The target is a molybdenum cofactor biosynthesis protein from Alphaproteobacteria, possibly just one domain of it, and the design is a 70-residue helical minibinder. No binder described here has been made or tested, so the structures and binding effects are all predictions.

Target sequence: MSYTFEDFEDGDTIKKALAKARITNTRHLLEKCATPKGRSEIAKVTGLDVETLLKLVRGADLLRVKHVGPESMRLLQAAGVETVKALQKQDPAVLTTKLASTNGNHKRQIVERLPNQKAVTAWIEGARSMPIVVFC

Starting design: SSEENKRDPKGSMKIVESALKRLKKKDGKYAPLLRRLLRIKRAIESAPELSDKDMAALVKVILEVDDIEQ

Computed backbone of the complex, before any changes:
Amino acid sequence: MSYTFEDFEDGDTIKKALAKARITNTRHLLEKCATPKGRSEIAKVTGLDVETLLKLVRGADLLRVKHVGPESMRLLQAAGVETVKALQKQDPAVLTTKLASTNGNHKRQIVERLPNQKAVTAWIEGARSMPIVVFC
Amino acid sequence: SSEENKRDPKGSMKIVESALKRLKKKDGKYAPLLRRLLRIKRAIESAPELSDKDMAALVKVILEVDDIEQ
């Protein structure tokens, strides 16, 4: 499933910049920005720096995990789980607790409903079963 | 870094082999997609690293495989 960028941090700014490169969803972003050279080329067109593009692409990669939506992606990133590879390595019980702590301690609540351990387990198993497409 | 996929032939081959395994479970229903992936596998086998064109093609094939798997 692909997503538009309005639910990303600074989504309006990001959407406008990426539109200059005809990138309107996370599938387009992954196709064009998965590699360092792709990110360098898109940076020139959009005015975004490569570090910003890498963060966006890592988020788009997380969104490939079944049942992980934009709010869950932001929660994972806030908890320090910024990549699919990092998600693969998590312990479900430990991550579930960390997500609750992260959501409760954040200046602004990230998600309205926390994932339970069953949902987090499914995320981790899904991440382990899929190839990662973001390249250094 | 160990956090990201590498462009080298070994890392790219792991990605390709994982996708091949997933497609083979579909009993050949997606033969055109399988052929595109096998072309990329051959490219990896014939060069020290994938070209930018072949890397883009690999990413695109993987995203199409994602759409098939529920």

The binder starts with helices 1 and 3 against the target's C-terminal stretch, Pro131 to Cys136. From helix 1, Asn5 hydrogen bonds to that stretch's backbone and Ile15 rests on target Phe135. Helix 3 lays Met55, Val59, Ile62 and Leu63 across a largely nonpolar surface that includes target Leu30, Ala34, Val133 and Phe135. Around it, binder Asp52, Asp66 and Asp67 form salt bridges with target Lys37, Arg64 and Arg27, respectively. Each round mutates the current lead, the best design so far, and is judged against it.

## Round 1: p.Glu3Met

Binder Glu3, early in helix 1, only grazes target Thr83, Lys85, Ala86 and Lys89. In the prediction, p.Glu3Met seems not to matter for binding, and the starting design remains the current lead. Methionine brushes Lys85 and Lys89, probably too lightly for the switch from charged to nonpolar to count.

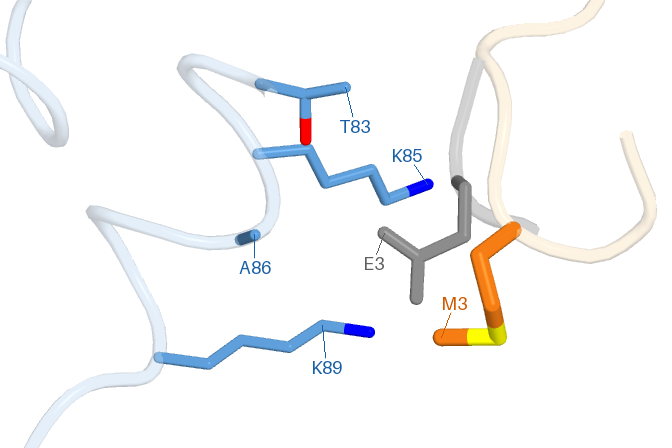
Binder p.Glu3Met beside target Thr83, Lys85, Ala86 and Lys89, with the old side chain in gray, the new one in orange and target residues in blue. In every panel, a dashed line is a polar contact in that particular model; the description keeps to bonds found in a majority of the models.

## Round 2: p.Lys60Arg

In helix 3, binder Lys60 makes glancing contact with target Glu31. The p.Lys60Arg mutation renders the binder more potent in the prediction and is carried forward. Arginine keeps the positive charge and is just as loosely engaged with Glu31. Elsewhere, binder Glu3 settles against target Thr83 and binder Leu63 leaves target Arg64, but these contacts offer no clear explanation.

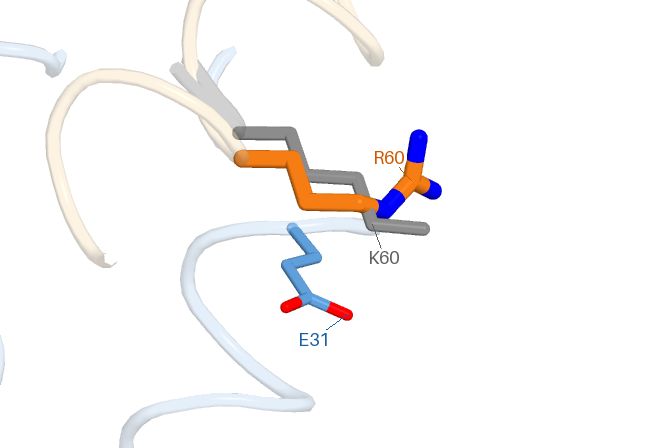
Binder p.Lys60Arg near target Glu31.

## Round 3: p.Ala43Ser

Binder Ala43 lies in helix 2, with no lasting contact to the target. In the p.Ala43Ser variant, the predicted hold on the target is stronger, making it the current lead. Serine also stays clear of the target, while binder Glu4 gains packing against target Leu54. The effect is presumably indirect.

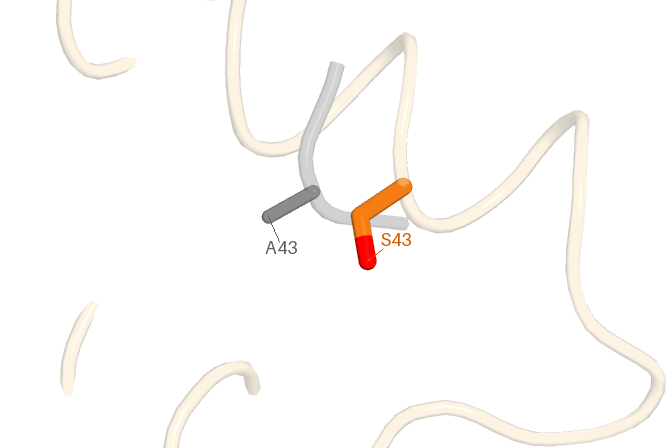
Binder p.Ala43Ser, with no target residue near enough to draw.

## Round 4: p.Asn5Asp

Binder Asn5, in helix 1, packs against target Ile132 and Phe135 and hydrogen bonds to the backbone of Ile132 and Val134, while its own backbone pairs with Val134 and Cys136. Here p.Asn5Asp seems to hurt predicted binding badly and is dropped. Asp5 holds no steady contact, and binder Ser2, Glu3 and Glu4 lose interactions too. Aspartate lacks the amide that donates hydrogen bonds to backbone carbonyls, which may be what this arrangement of helix 1 depends on.

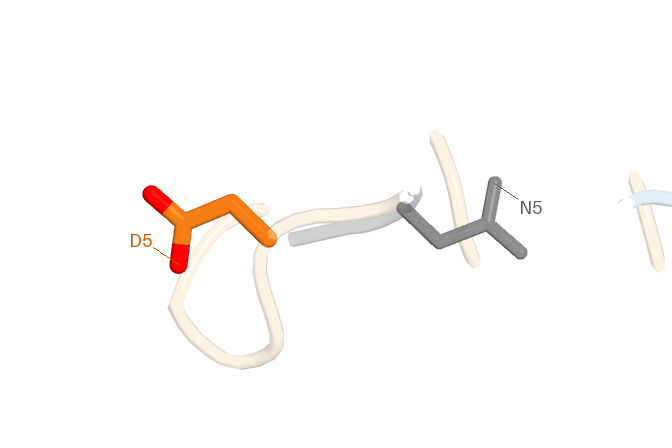
Binder p.Asn5Asp, with the old binder laid onto the new pose and no target residue near enough to draw.

## Round 5: p.Ala56Leu

Binder Ala56, in helix 3, just reaches target Thr35. The p.Ala56Leu mutation leaves the binder less potent in the model and is not kept. Leucine does pack against Thr35, but binder Glu4 trades target Leu54 and Phe135 for Arg58. The added bulk may disturb how the rest of the binder sits.

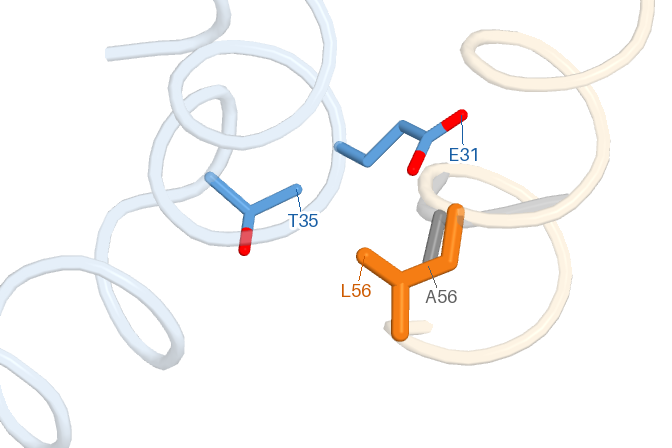
Binder p.Ala56Leu beside target Glu31 and Thr35.

## Round 6: p.Pro9Ala

Binder Pro9 sits within helix 1 and makes no consistent target contact. With p.Pro9Ala, the computed hold on the target is stronger, and this becomes the current lead. Alanine adds no contact, and binder Gln70 comes away from target Met1. Replacing proline restores a backbone hydrogen bond donor, so a more regular helix is a plausible cause.

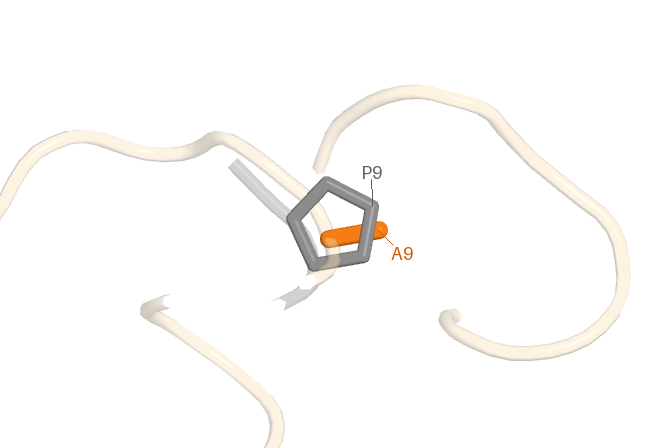
Binder p.Pro9Ala, with no target residue near enough to draw.

## Round 7: p.Ala56Leu

The same helix 3 mutation returns, now alongside Ala9, with binder Ala56 still only skimming target Thr35. Once more p.Ala56Leu seems to hurt predicted binding and is discarded. Leucine packs against Thr35, while binder Glu4 loses target Leu54 and binder Leu50 loses target Phe135. In both backgrounds, the local gain appears to cost packing elsewhere.

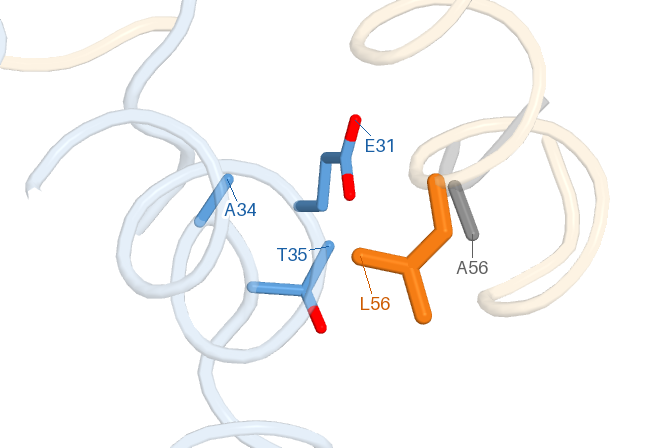
Binder p.Ala56Leu beside target Glu31, Ala34 and Thr35.

## Round 8: p.Ile62Val

Binder Ile62, in helix 3, rests on target Pro131 and Val133. The p.Ile62Val mutation renders the binder neither more nor less potent in the prediction, so isoleucine stays. Valine keeps both partners, and binder Ile15 and Ser18 move against Pro131, perhaps making up for the missing methyl group.

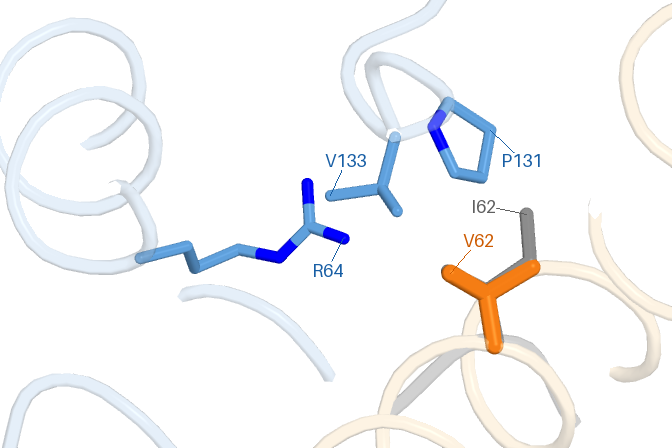
Binder p.Ile62Val with target Arg64, Pro131 and Val133.

## Round 9: p.Asn5Asp

This mutation is also revisited with Ala9 present. Binder Asn5 packs against target Ile132 and Phe135 and hydrogen bonds to the backbone of Ile132, Val134 and Cys136. In the p.Asn5Asp variant, the predicted hold is now stronger, and it takes over as the current lead.

The pose shifts, with Asp5 packing against Phe135 and hydrogen bonding to the Cys136 backbone. Binder Asp8 gains a salt bridge to target Lys85 and packing on Ile132, and binder Ser12 meets target Pro131, while binder Glu3 and Glu4 give up target Thr83 and Leu54. Only position 9 distinguishes this variant from that of round 4, suggesting that removing the proline lets helix 1 adopt an arrangement suited to aspartate.

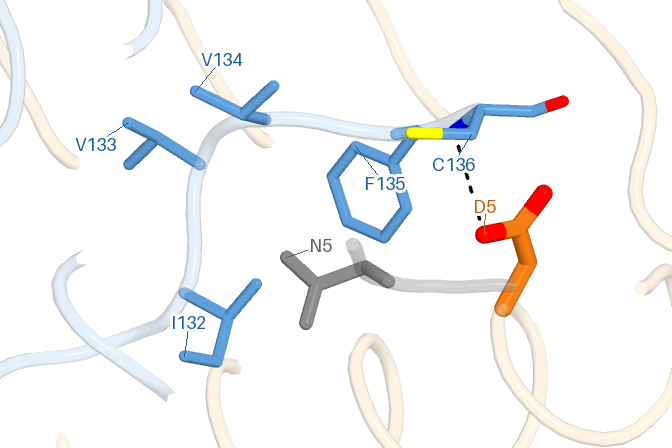
Binder p.Asn5Asp along target Ile132 to Cys136.

## Round 10: p.Leu63Lys

Binder Leu63, in helix 3, nestles against target Arg27, Leu30 and Glu31. In the model, p.Leu63Lys seems to hurt binding and is rejected. The binder takes a different pose, with lysine against target Thr35 and Phe135. A positive charge is probably ill suited to the original site, beside nonpolar Leu30 and positive Arg27.

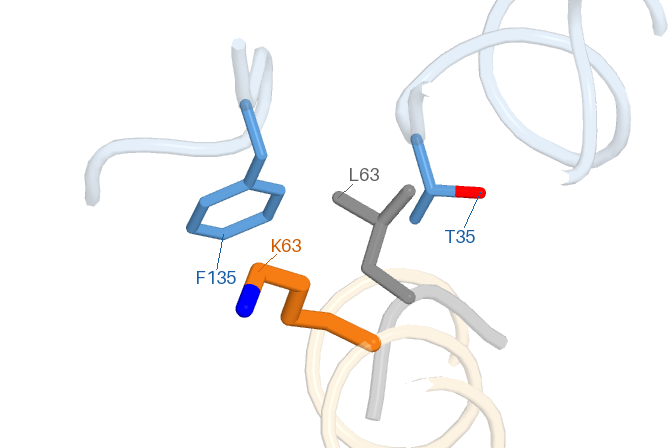
Binder p.Leu63Lys near target Thr35 and Phe135, with the old binder laid onto the new pose.

## Round 11: p.Ser12Trp

In helix 1, binder Ser12 packs against target Pro131 and hydrogen bonds to the Ile132 backbone. The p.Ser12Trp mutation makes the binder far less potent in the prediction, and serine stays. The pose shifts and tryptophan lands on target Phe135. Binder Asp5 loses its bond to target Cys136, and binder Asp8 loses target Lys85 and Ile132. The ring likely cannot fit so close to the target backbone.

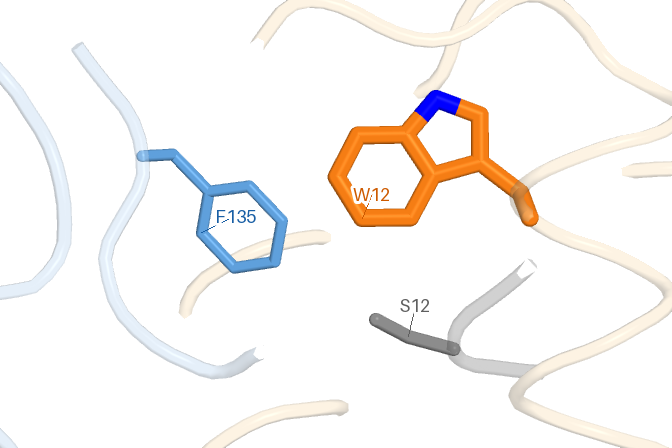
Binder p.Ser12Trp near target Phe135, with the old binder laid onto the new pose.

## Round 12: p.Leu63Asn

Binder Leu63, lying against target Arg27, Leu30 and Glu31, now gives way to a polar residue of similar size. In the p.Leu63Asn variant, the modelled hold is weaker, and the current lead stands. Asparagine retains only Arg27, which suggests that leucine's nonpolar contact with Leu30 matters.

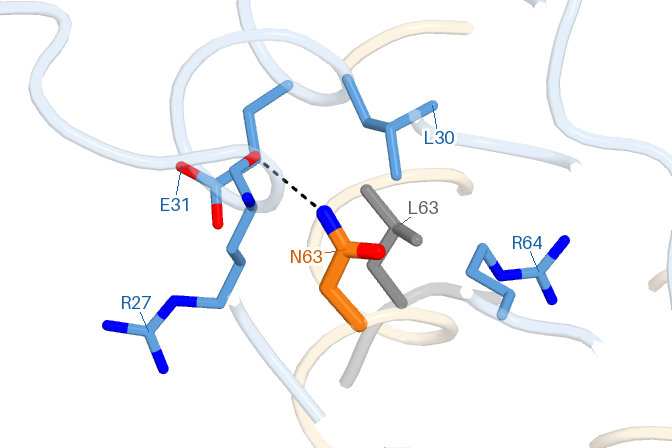
Binder p.Leu63Asn among target Arg27, Leu30, Glu31 and Arg64.

## Round 13: p.Asp8Glu

Binder Asp8, in helix 1, forms a salt bridge with target Lys85 and leans on Ile132. Predicted binding seems indifferent to p.Asp8Glu, which is not adopted. Glutamate keeps the salt bridge but loses the packing, and binder Asp5 loses its bond to target Cys136. The retained charge may matter more than side chain length.

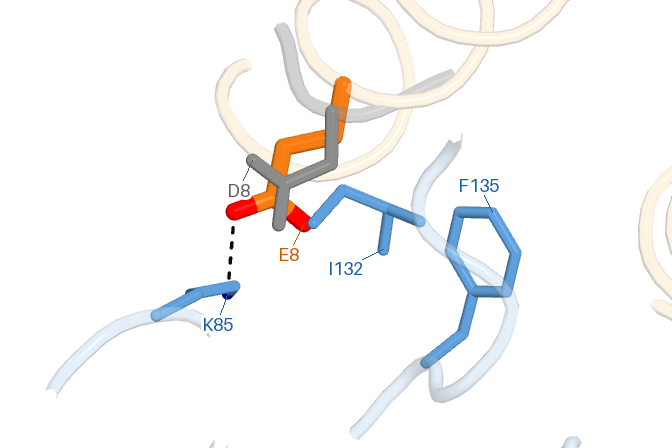
Binder p.Asp8Glu with target Lys85, Ile132 and Phe135.

## Round 14: p.Val59Leu

Binder Val59, in helix 3, fits among target Ala34, Val133 and Phe135. The p.Val59Leu mutation renders the binder much less potent in the model and is set aside. Leucine contacts target Leu30, Glu31 and Val133 in a shifted pose, and helix 1 loses its bonds to target Cys136 and Lys85. The site appears too tight for a longer side chain, even a nonpolar one.

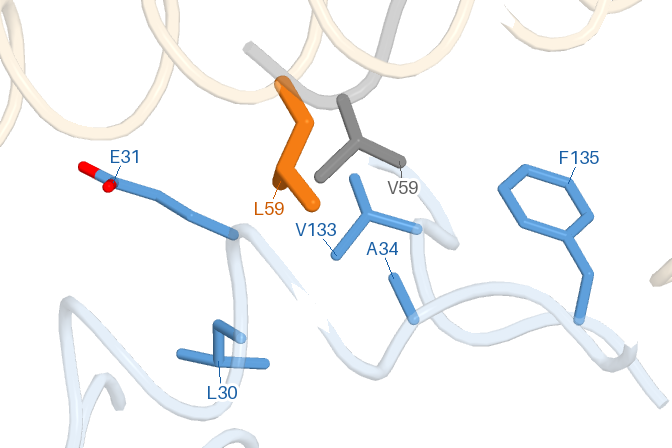
Binder p.Val59Leu among target Leu30, Glu31, Ala34, Val133 and Phe135.

## Round 15: p.Leu63Ile

Binder Leu63, packed against target Arg27, Leu30 and Glu31, is exchanged for its isomer. With p.Leu63Ile, the predicted hold is far weaker, so leucine remains. Isoleucine keeps Leu30 and Glu31 but misses Arg27, and binder Asp52 loses target Thr35. Given the lysine and asparagine results, the site seems to need leucine's shape as well as its nonpolar character.

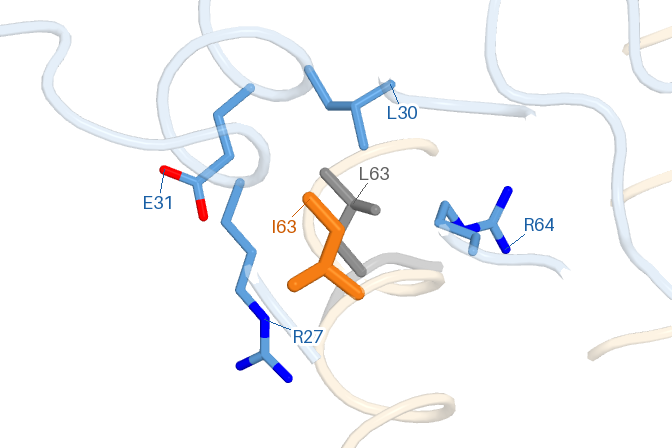
Binder p.Leu63Ile among target Arg27, Leu30, Glu31 and Arg64.

## Round 16: p.Ser12Thr

Binder Ser12, which touches target Pro131 and bonds to the Ile132 backbone, gains a methyl group. In the prediction, p.Ser12Thr seems to hurt binding severely and is not carried forward. Threonine keeps both interactions, so the contacts do not explain the loss. Crowding, or threonine's poorer fit in helices, could contribute.

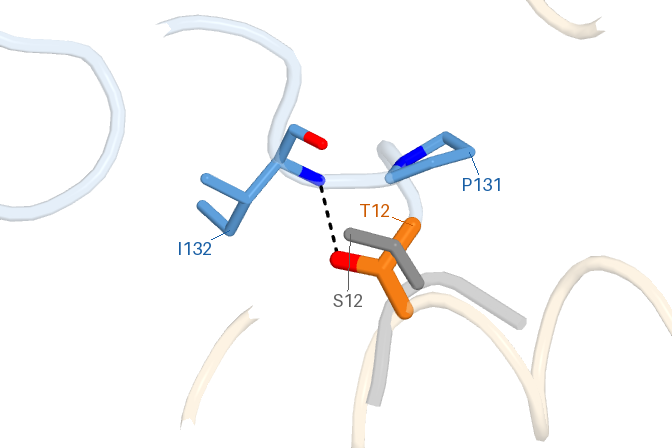
Binder p.Ser12Thr beside target Pro131 and Ile132.

## Round 17: p.Ser12Leu

Here binder Ser12, set against target Pro131 and Ile132, is replaced by a nonpolar residue that favors helices. The p.Ser12Leu mutation leaves the binder far less potent by prediction and is dropped. The pose shifts, leucine only grazes target Phe135, and binder Asp5 and Asp8 lose their bonds to target Cys136 and Lys85. Limited room is the simplest reading of all the position 12 results.

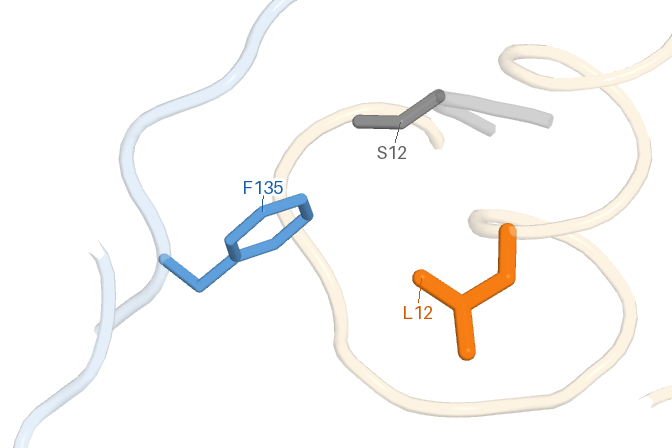
Binder p.Ser12Leu near target Phe135, with the old binder laid onto the new pose.

## Round 18: p.Asp52Gly

Binder Asp52, in helix 3, packs against target Thr35 and Lys37, hydrogen bonding to Thr35 and the Lys37 backbone. In the p.Asp52Gly variant, the computed hold is essentially unchanged, as is the current lead. Glycine makes no steady contact, though binder Met55 picks up Thr35. The aspartate's bonds may add little over those it could make with water.

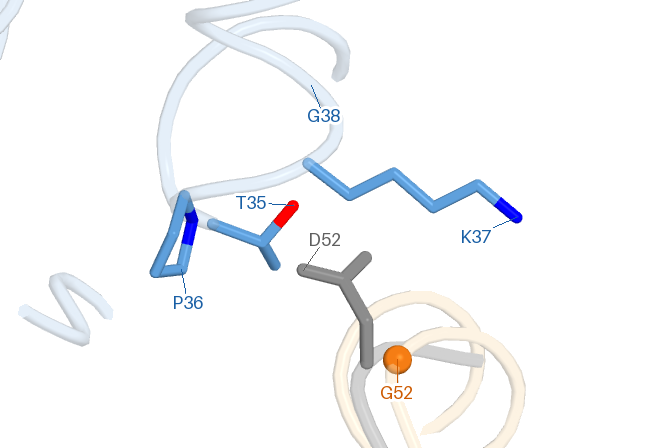
Binder p.Asp52Gly beside target Thr35, Pro36, Lys37 and Gly38.

## Round 19: p.Asp52Glu

Binder Asp52, bonded to target Thr35 and Lys37, is lengthened with its charge intact. For predicted binding, p.Asp52Glu seems not to matter, and aspartate stays. Glutamate keeps the packing and the Thr35 bond but loses the bond to the Lys37 backbone. As with glycine, the result points to a tolerant position.

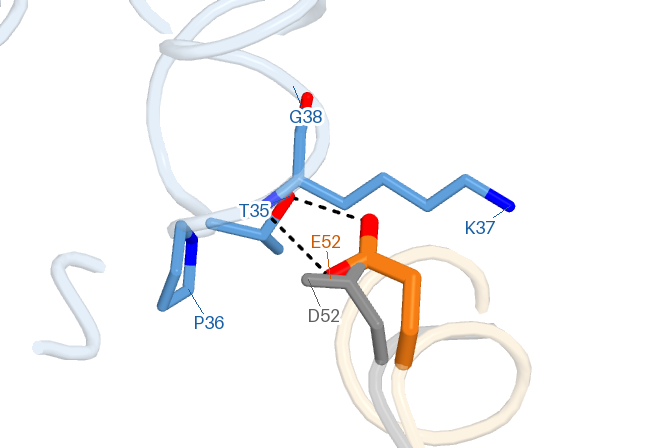
Binder p.Asp52Glu beside target Thr35, Pro36, Lys37 and Gly38.

## The resulting design

The best design is the lead from round 9, carrying p.Lys60Arg, p.Ala43Ser, p.Pro9Ala and p.Asn5Asp. It is predicted to bind far better than the start, with a confidently modelled interface.

Final sequence: SSEEDKRDAKGSMKIVESALKRLKKKDGKYAPLLRRLLRIKRSIESAPELSDKDMAALVRVILEVDDIEQ

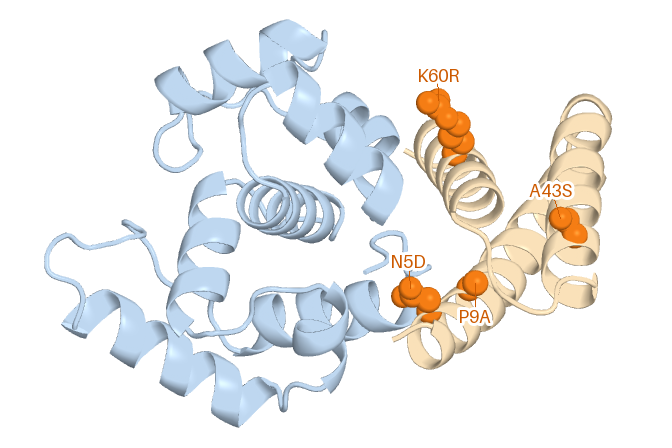
The whole final complex, with the target in pale blue, the binder in pale orange and side chains that differ from the start as orange spheres.

## What this target wants

The predictions favor a closely fitted nonpolar face on helix 3: valine at binder position 59 against target Ala34, Val133 and Phe135, leucine at 63 against target Arg27, Leu30 and Glu31, and isoleucine or valine at 62 over target Pro131 and Val133. Binder Met55 on target Phe135, and the salt bridges from binder Asp66 and Asp67 to target Arg64 and Arg27, complete that face, although none was varied.

On helix 1, they favor a small serine at 12 bonded to the target Ile132 backbone, either acidic residue at 8 facing target Lys85, and alanine over proline at 9. Aspartate at 5, reaching target Phe135 and Cys136, is favored with Ala9 but strongly disfavored with Pro9. Binder Arg60 and Ser43 help in the models for unclear reasons, while positions 3 and 52 tolerate the replacements tried.

The changes to avoid, by these predictions, are larger residues at binder position 12, leucine at 56 or 59, and lysine, asparagine or even isoleucine at 63. At the center of this interface, exact fit appears to count for more than added nonpolar bulk.